# Reading an antibody interface with a RelE/ParE toxin, substitution by substitution

The target is an archaeal RelE/ParE family toxin from a type II toxin-antitoxin system.

Target sequence: MYKVVFTAKARKQLVELPRPVAKRIVEKVEELAMDPFSQDIKKLAGMAFYRLRVGDYRIIFDMKNDELLVLIIKVGHRKEIYK

Starting antibody Fv, numbered sequentially along each chain: VH: EVQLVESGGGLVQPGGSLRLSCAASGFTISDYFMNWVRQAPGKGLEWVGEILNKLFPSTTHYAESVKGRFTISRDDSKNSLYLQMNSLKTEDTAVYYCAREDAISIGLKWPDSGKFPWGQGTTVTVSS VL: DIVMTQTPLSLSVTPGQPASISCKSSQSLDSDNGKKALNWVLQKPGQSPQRLIYEASNRDSGVPDRFSGSGSGTDFTLKISRVEAEDVGVYYCMQDYRRLTFGQGTKLEIK

The predicted pose of the binder on its target:
């Protein structure tokens, strides 16, 4: 099981989301930490980051396997997250 | 048993200050979003502000009517929530409740979706 | 801020008869996972508020099954199938989509 860490940016983005959406994102992030390869993830062009899909929302994260760490970089709606 | 107990209410003159406390028992206050809600005599419920849980440190939000005058804080060692009220106005006269909201938590659980505990309230009267 | 509007503001009901309270929000309270950020709160005379319904339709623990909530988007309803004397009080809809805001309240009285 991976340890989950949110960046300050990701935490700020989470508090600005509707509460039901934020709750579901956190649930999915914990599922990711338990079994990353069973989740709807994709490696992004540009190397180091992955995305987890949660409905219309995307979670951009780095996975550091040698530290058993999932670092949540940013969170947002699919139309805005890649900008 | 989950309990919230407010205290610190009283009579204060306009322009004065007062500090309300909310003691929590049966749960760890820093795991939850906590709210202050007030009710003026004969009126409905009005949200005053919130402090988010330890995942979102130092994050507070306020109703426009109290912004700049009221400050919410939390003391984890005392498991207590506070409302510092400055520059009080007669329209701030109300019963003040603290209430626990469902948490956004890394621990995977929404700890008690069957409960939204409220305290008993503490009365603030602002008059000359 | 999300504005919550309740109707009616007052209800006088004969014991055993049904009651219905409407709540409208200024924006949708639905999330993309199907959950709805709408709650119903009851304040009985001389008591602090207590939540009855969360996520539009889920009863809190200990709430009798004669209370039911429904709705989606901007339109929500609380129904009491058979009003009892203990149901007297003021009912508020409350959204927790973003911060908390409340409807004006509906006072339920026994006729």
């Amino acid at each position: 099981m991976y340890k989950v860490v949110f960046t300050a940016k990701a935490r700020k983005q989470l508090v600005e989301l509707p509460r039901p959406v934020a709750k579901r994102i956190v649930e999915k992030v914990e599922e990711l930490a338990m079994d990353p390869f069973s989740q709807d993830i994709k490696k992004l062009a540009g190397m180091a980051f992955y995305r987890l899909r949660v409905g219309d929302y995307r979670i951009i994260f780095d996975m550091k396997n040698d530290e058993l760490l999932v670092l949540i970089i940013k969170v947002g709606h699919r139309k805005e997250i890649y900008k | 048993e989950v309990q919230l107990v407010e205290s610190g209410g009283g009579l204060v003159q306009p322009g004065g200050s007062l500090r309300l406390s909310c003691a929590a028992s049966g749960f760890t206050i820093s795991d939850y979003f906590m709210n202050w809600v007030r009710q003026a005599p004969g009126k409905g419920l009005e949200w005053v502000g919130e402090i988010l849980n330890k995942l979102f440190p130092s994050t507070t939000h306020y109703a426009e009517s109290v912004k700049g005058r009221f400050t919410i804080s939390r003391d984890d060692s005392k498991n207590s929530l506070y409302l510092q009220m400055n520059s009080l106005k007669t329209e701030d006269t109300a019963v003040y409740y603290c209430a626990r909201e469902d948490a956004i938590s890394i621990g995977l659980k929404w700890p008690d979706s069957g409960k939204f505990p409220w305290g008993q309230g503490t009365t603030v009267t602002v008059s000359s | 801020d999300i504005v919550m509007t309740q109707t009616p503001l007052s209800l006088s009901v004969t014991p055993g008869q049904p009651a219905s309270i409407s709540c409208k929000s200024s924006q949708s309270l639905d999330s993309d996972n199907g959950k709805k950020a709408l709650n119903w709160v009851l304040q009985k005379p001389g008591q602090s508020p207590q939540r009855l319904i969360y996520e539009a339709s889920n009863r809190d623990s200990g709430v009798p099954d004669r209370f039911s909530g429904s709705g989606s988007g901007t339109d929500f309803t609380l129904k009491i199938s058979r009003v009892e004397a203990e149901d007297v009080g003021v009912y508020y809809c409350m959204q927790d989509y973003r911060r908390l805001t409340f409807g004006q309240g509906t006072k339920l009285e026994i006729k």

All structures and effects on binding here are computed rather than measured, reflecting how a structure prediction model judges the interface.

## Heavy F to M at position 33, light R to L at position 99

What happens when methionine replaces heavy F33 and leucine replaces light R99?

Prediction: Computed binding goes down. In the parent, heavy F33 rests against target R19, and light R99 puts a like charge near that same arginine. Removing the repulsion looks attractive, but the variant cannot be placed confidently on the target, and neither substitution can be blamed alone. The starting design remains the parent.

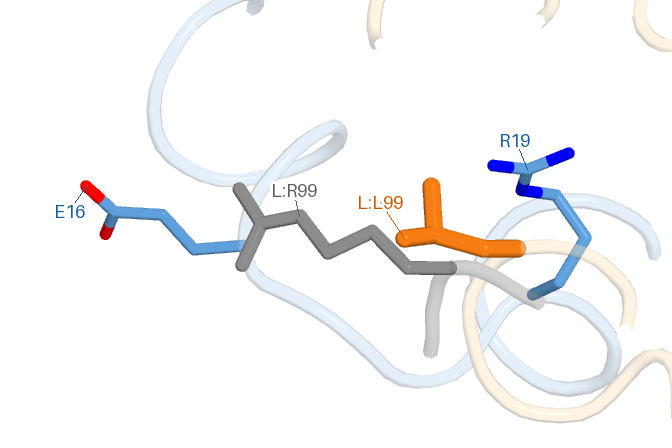
Light R to L at position 99 near target E16 and R19, with the old side chain gray, the new one orange and target residues blue. Here and below, any dashes link polar atoms that lie close in one sampled model; the description keeps to bonds found in a majority of the models.

## Light N to D at position 33

Does a negative charge at light position 33 make a difference?

Prediction: Predicted binding is about unchanged. Aspartate keeps the asparagine's contact with target R24 and adds a salt bridge to it, as does neighboring light D32. Other contacts go, including the salt bridge from light R98 to target E16, so gains and losses may cancel. The substitution is not kept.

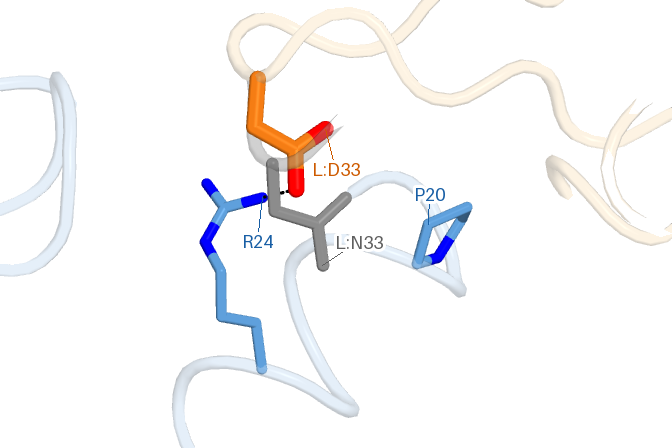
Light N to D at position 33, with target P20 and R24.

## Heavy F to R at position 56

Can arginine stand in for this CDR-H2 phenylalanine?

Prediction: The substitution is expected to reduce affinity. Heavy F56 lies against target R11, L14 and V15, and with arginine there is no reliable model of the complex. A positive charge probably sits poorly beside two hydrophobic residues and another arginine. The parent stays.

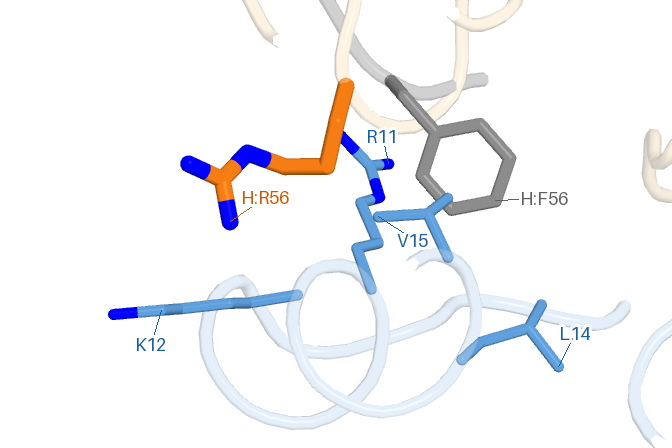
Heavy F to R at position 56, with target R11, K12, L14 and V15.

## Heavy F to M at position 56, heavy I to L at position 106

What if heavy F56 becomes methionine and heavy I106 becomes leucine, both staying hydrophobic?

Prediction: The calculation disfavors the pair, and it is dropped. In the parent, heavy F56 covers the patch around target L14 and V15, while heavy I106 meets target F6. Shape may matter as well as hydrophobicity, but the variant's placement is uncertain and the two effects cannot be separated.

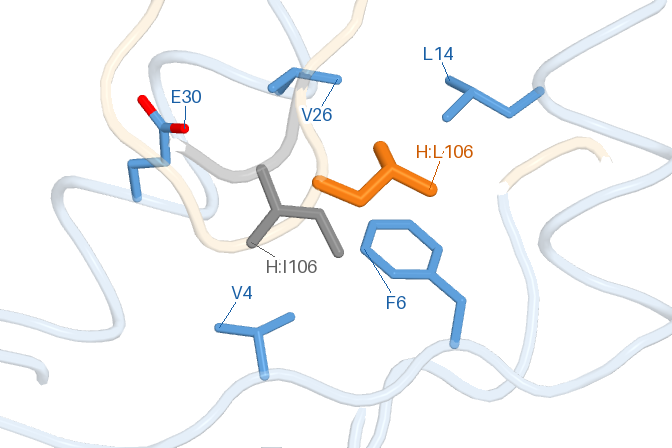
Heavy I to L at position 106, with target V4, F6, L14, V26 and E30.

## Heavy W to T at position 110, light K to S at position 36

How does the design respond when heavy W110 shrinks to threonine and light K36 to serine?

Prediction: Predicted binding is greatly improved. Heavy W110 leans on target K23 and E27, whereas threonine makes no lasting contact. Light position 36 makes none before or after. Elsewhere, light D32 gains a salt bridge to target R24 and leaves target Y57, and light R98 loses its salt bridge to target E16.

These contacts do not readily explain so large a gain. Less bulk may let CDR-H3 settle, or losing a lysine may suit this positively charged surface, but neither substitution is tested alone. This variant becomes the parent.

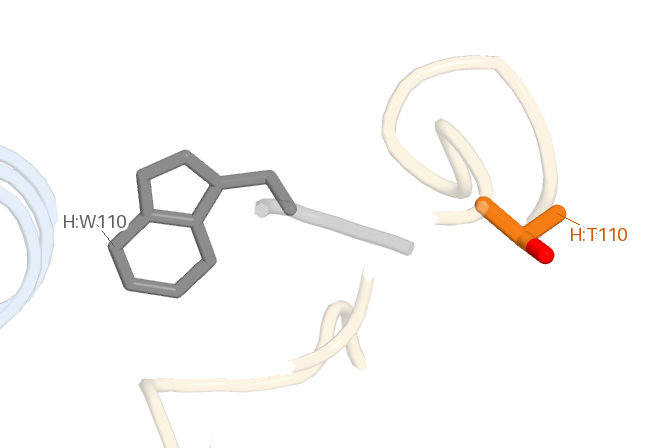
Heavy W to T at position 110, with the old binder laid onto the new pose and no target residue close enough to draw.

## Light Y to A at position 97

What follows from trimming this CDR-L3 tyrosine to alanine?

Prediction: Computed binding falls sharply. The backbone hydrogen bond to target R19 survives, as it needs no particular side chain. However, the ring's contact with target P18 disappears, and light S31 loses touch with target P20. A methyl group seems too small to support this part of the interface, so tyrosine stays.

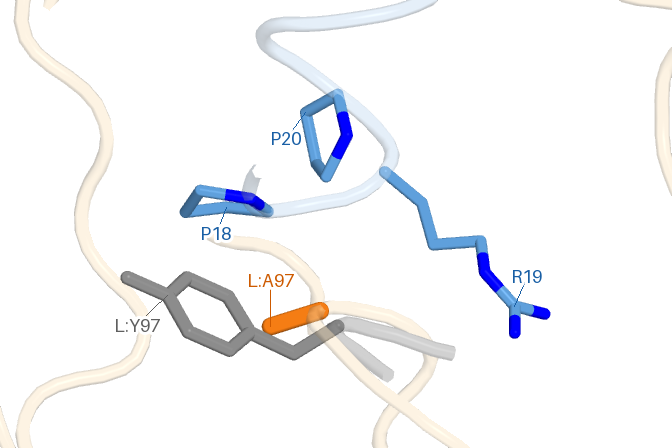
Light Y to A at position 97, with target P18, R19 and P20.

## Heavy F to H at position 33, heavy L to V at position 108

What do histidine at heavy position 33 and valine at heavy position 108 do together?

Prediction: The pair is expected to enhance affinity. Histidine lies against target R19 as phenylalanine does, and position 108 has no stable target contact with either side chain. A more polar ring may suit the arginine, or valine may help the loop's shape, but the contacts do not settle it. Both substitutions pass into the new parent.

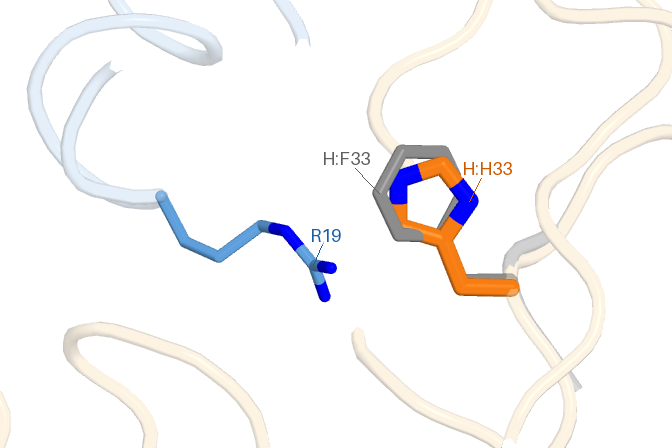
Heavy F to H at position 33, with target R19.

## Heavy F to L at position 56

Can leucine do the job of the aromatic ring at heavy position 56?

Prediction: The swap is predicted to be harmless, with no clear gain. Leucine gives up target R11 but still covers L14 and V15. Set beside the arginine result, this suggests that hydrophobic contact matters more here than aromaticity. The parent keeps F56.

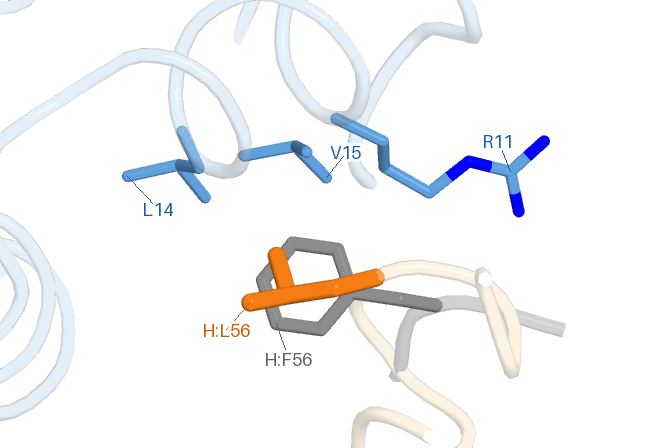
Heavy F to L at position 56, with target R11, L14 and V15.

## Heavy D to P at position 102

How does CDR-H3 take a proline in place of this aspartate?

Prediction: Computed binding holds roughly steady. In this comparison heavy D102 only grazes target K23, and proline has no persistent contact, so there may be little to lose. Aspartate is retained.

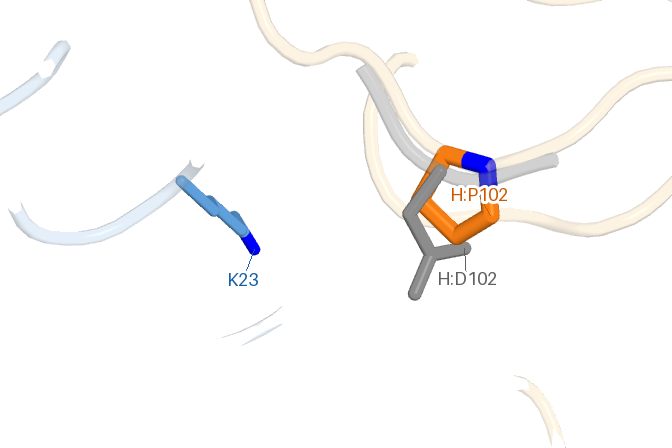
Heavy D to P at position 102, with target K23.

## Heavy P to L at position 57

What happens when this CDR-H2 proline gives way to leucine?

Prediction: Computed binding goes up. Proline hardly reaches target R11, while leucine settles against both R11 and K12, whose long carbon stems can accept a hydrophobic partner. Nearby, heavy L55 gains target L14, and heavy F56 trades target R11 for A22. Longer reach and a freer backbone may both help the loop fit the helix. This variant is the new parent.

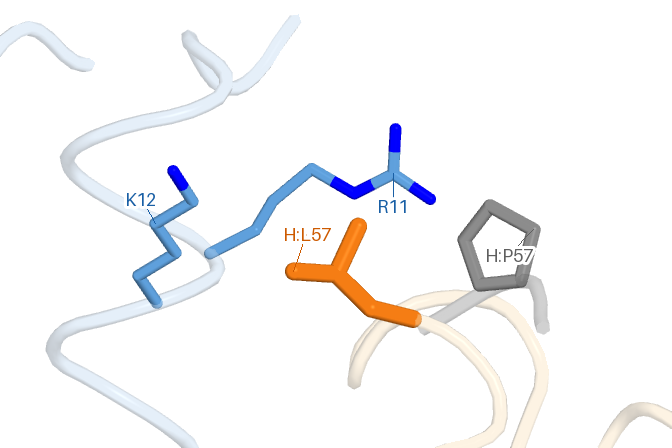
Heavy P to L at position 57, with target R11 and K12.

## Light R to K at position 98

Does it matter whether arginine or lysine carries the charge here?

Prediction: The calculation has no real preference. Light R98 hydrogen bonds to the backbone of target E16 and touches P18, while lysine holds neither contact. Those interactions apparently contribute little. The parent is unchanged.

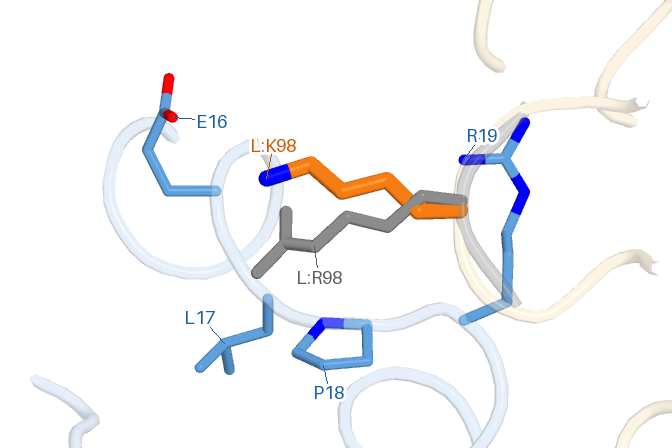
Light R to K at position 98, with target E16, L17, P18 and R19.

## Heavy A to G at position 103

What is the effect of removing this alanine's methyl group?

Prediction: Affinity is expected to stay about the same. Heavy A103 only brushes target K23, and glycine loses that marginal contact with no evident cost. The substitution is not carried forward.

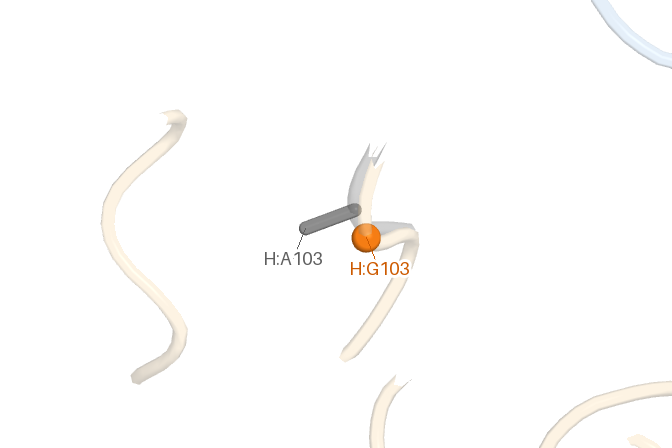
Heavy A to G at position 103, with no target residue close enough to draw.

## Light Y to V at position 97

How does valine fare in place of light Y97?

Prediction: Predicted binding is essentially unchanged. Valine keeps the backbone hydrogen bond to target R19 but loses the tyrosine's contacts with P18 and P20. Light R98 also leaves target P18, while heavy F56 gains target V26.

The ring is therefore dispensable in this parent, and lost proline contact alone is an incomplete explanation for the alanine result. Branched valine may support the loop better, or the substitutions adopted since then may cushion the loss. Tyrosine stays.

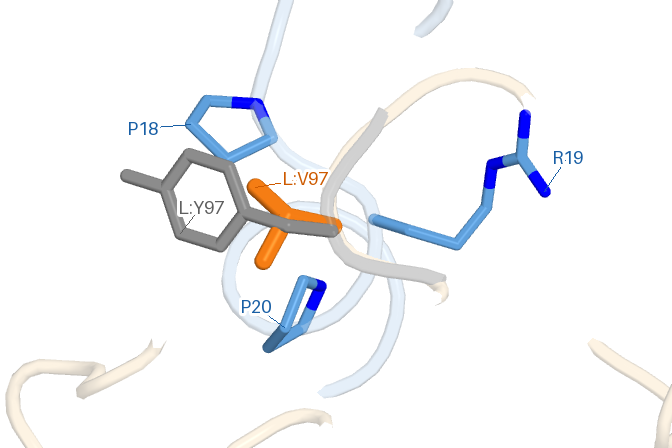
Light Y to V at position 97, with target P18, R19 and P20.

## Heavy L to E at position 52, light D to S at position 96

What if heavy L52 becomes an acidic glutamate while light D96 becomes a neutral serine?

Prediction: The combination is predicted to be harmful. Glutamate forms a salt bridge with target R19 but gives up the leucine's contact with V15. Light position 96 stays at the fringe of target R19 and P20. Since heavy E50 and E101 already pair with R19, another acid may not repay the lost hydrophobic contact, though the serine could also be responsible. Neither is kept.

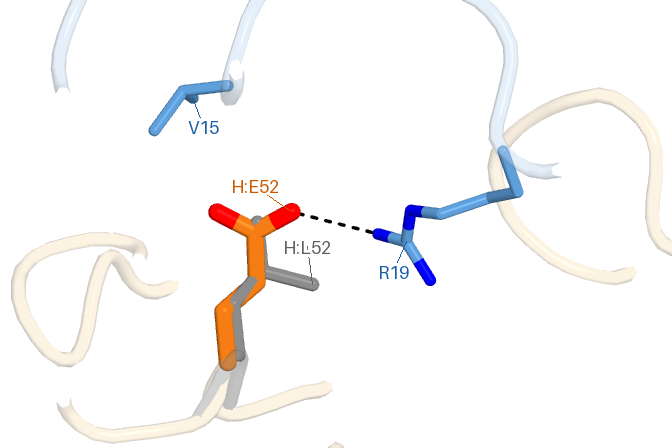
Heavy L to E at position 52, with target V15 and R19.

## Heavy S to E at position 105

Does a glutamate in place of this CDR-H3 serine change anything?

Prediction: Computed binding hardly moves. Both side chains only skim target V26. A salt bridge appears between heavy K109 and target E30 without a clear benefit, and the parent stands.

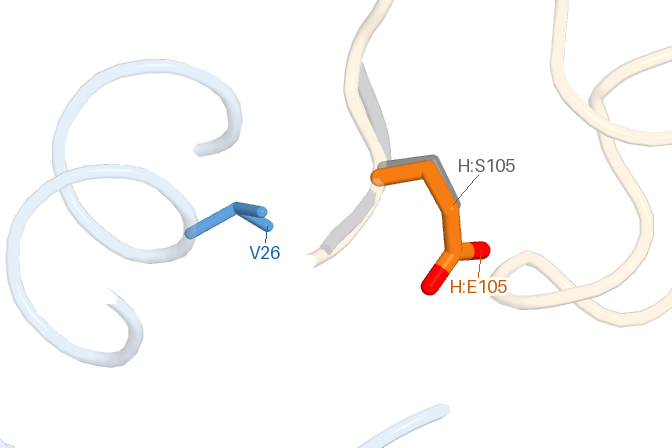
Heavy S to E at position 105, with target V26.

## The resulting design

The best design is the variant that introduces heavy P to L at position 57. It also carries heavy F to H at 33, L to V at 108 and W to T at 110, plus light K to S at 36. Its predicted binding is far better than that of the start, and its interface is modelled with confidence.

Final sequence: VH: EVQLVESGGGLVQPGGSLRLSCAASGFTISDYHMNWVRQAPGKGLEWVGEILNKLFLSTTHYAESVKGRFTISRDDSKNSLYLQMNSLKTEDTAVYYCAREDAISIGVKTPDSGKFPWGQGTTVTVSS VL: DIVMTQTPLSLSVTPGQPASISCKSSQSLDSDNGKSALNWVLQKPGQSPQRLIYEASNRDSGVPDRFSGSGSGTDFTLKISRVEAEDVGVYYCMQDYRRLTFGQGTKLEIK

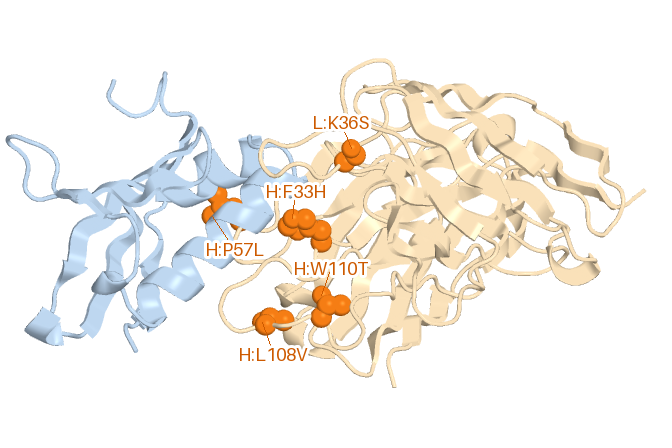
The whole final complex, with the target pale blue, the binder pale orange and side chains that differ from the start as orange spheres.

## What this target wants from a binder

The predictions favor hydrophobic side chains along the target helix from R11 to V15, supplied by heavy L52, L55, F56 and L57. Leucine is preferred to proline at 57, and either phenylalanine or leucine serves at 56. Heavy I104 and I106 extend this coverage around target V26, with I106 also reaching V4, F6 and V29.

Acids meet the target's positive charges in the final model: heavy E50 and E101 at R19, heavy D102 at K23 and light D32 at R24, although D102 appears replaceable. Target R19 also has a ring beside it at heavy position 33 and a backbone hydrogen bond to light position 97, where tyrosine or valine is tolerated. Small polar residues at heavy 110 and light 36 are strongly favored as a pair, and heavy H33 and V108 are also favored together.

The calculations argue against arginine at heavy 56 and alanine at light 97. They also disfavor heavy M33 with light L99, heavy M56 with heavy L106, and heavy E52 with light S96. An extra salt bridge does not reliably improve predicted binding, so it is a doubtful reason to give up a hydrophobic contact.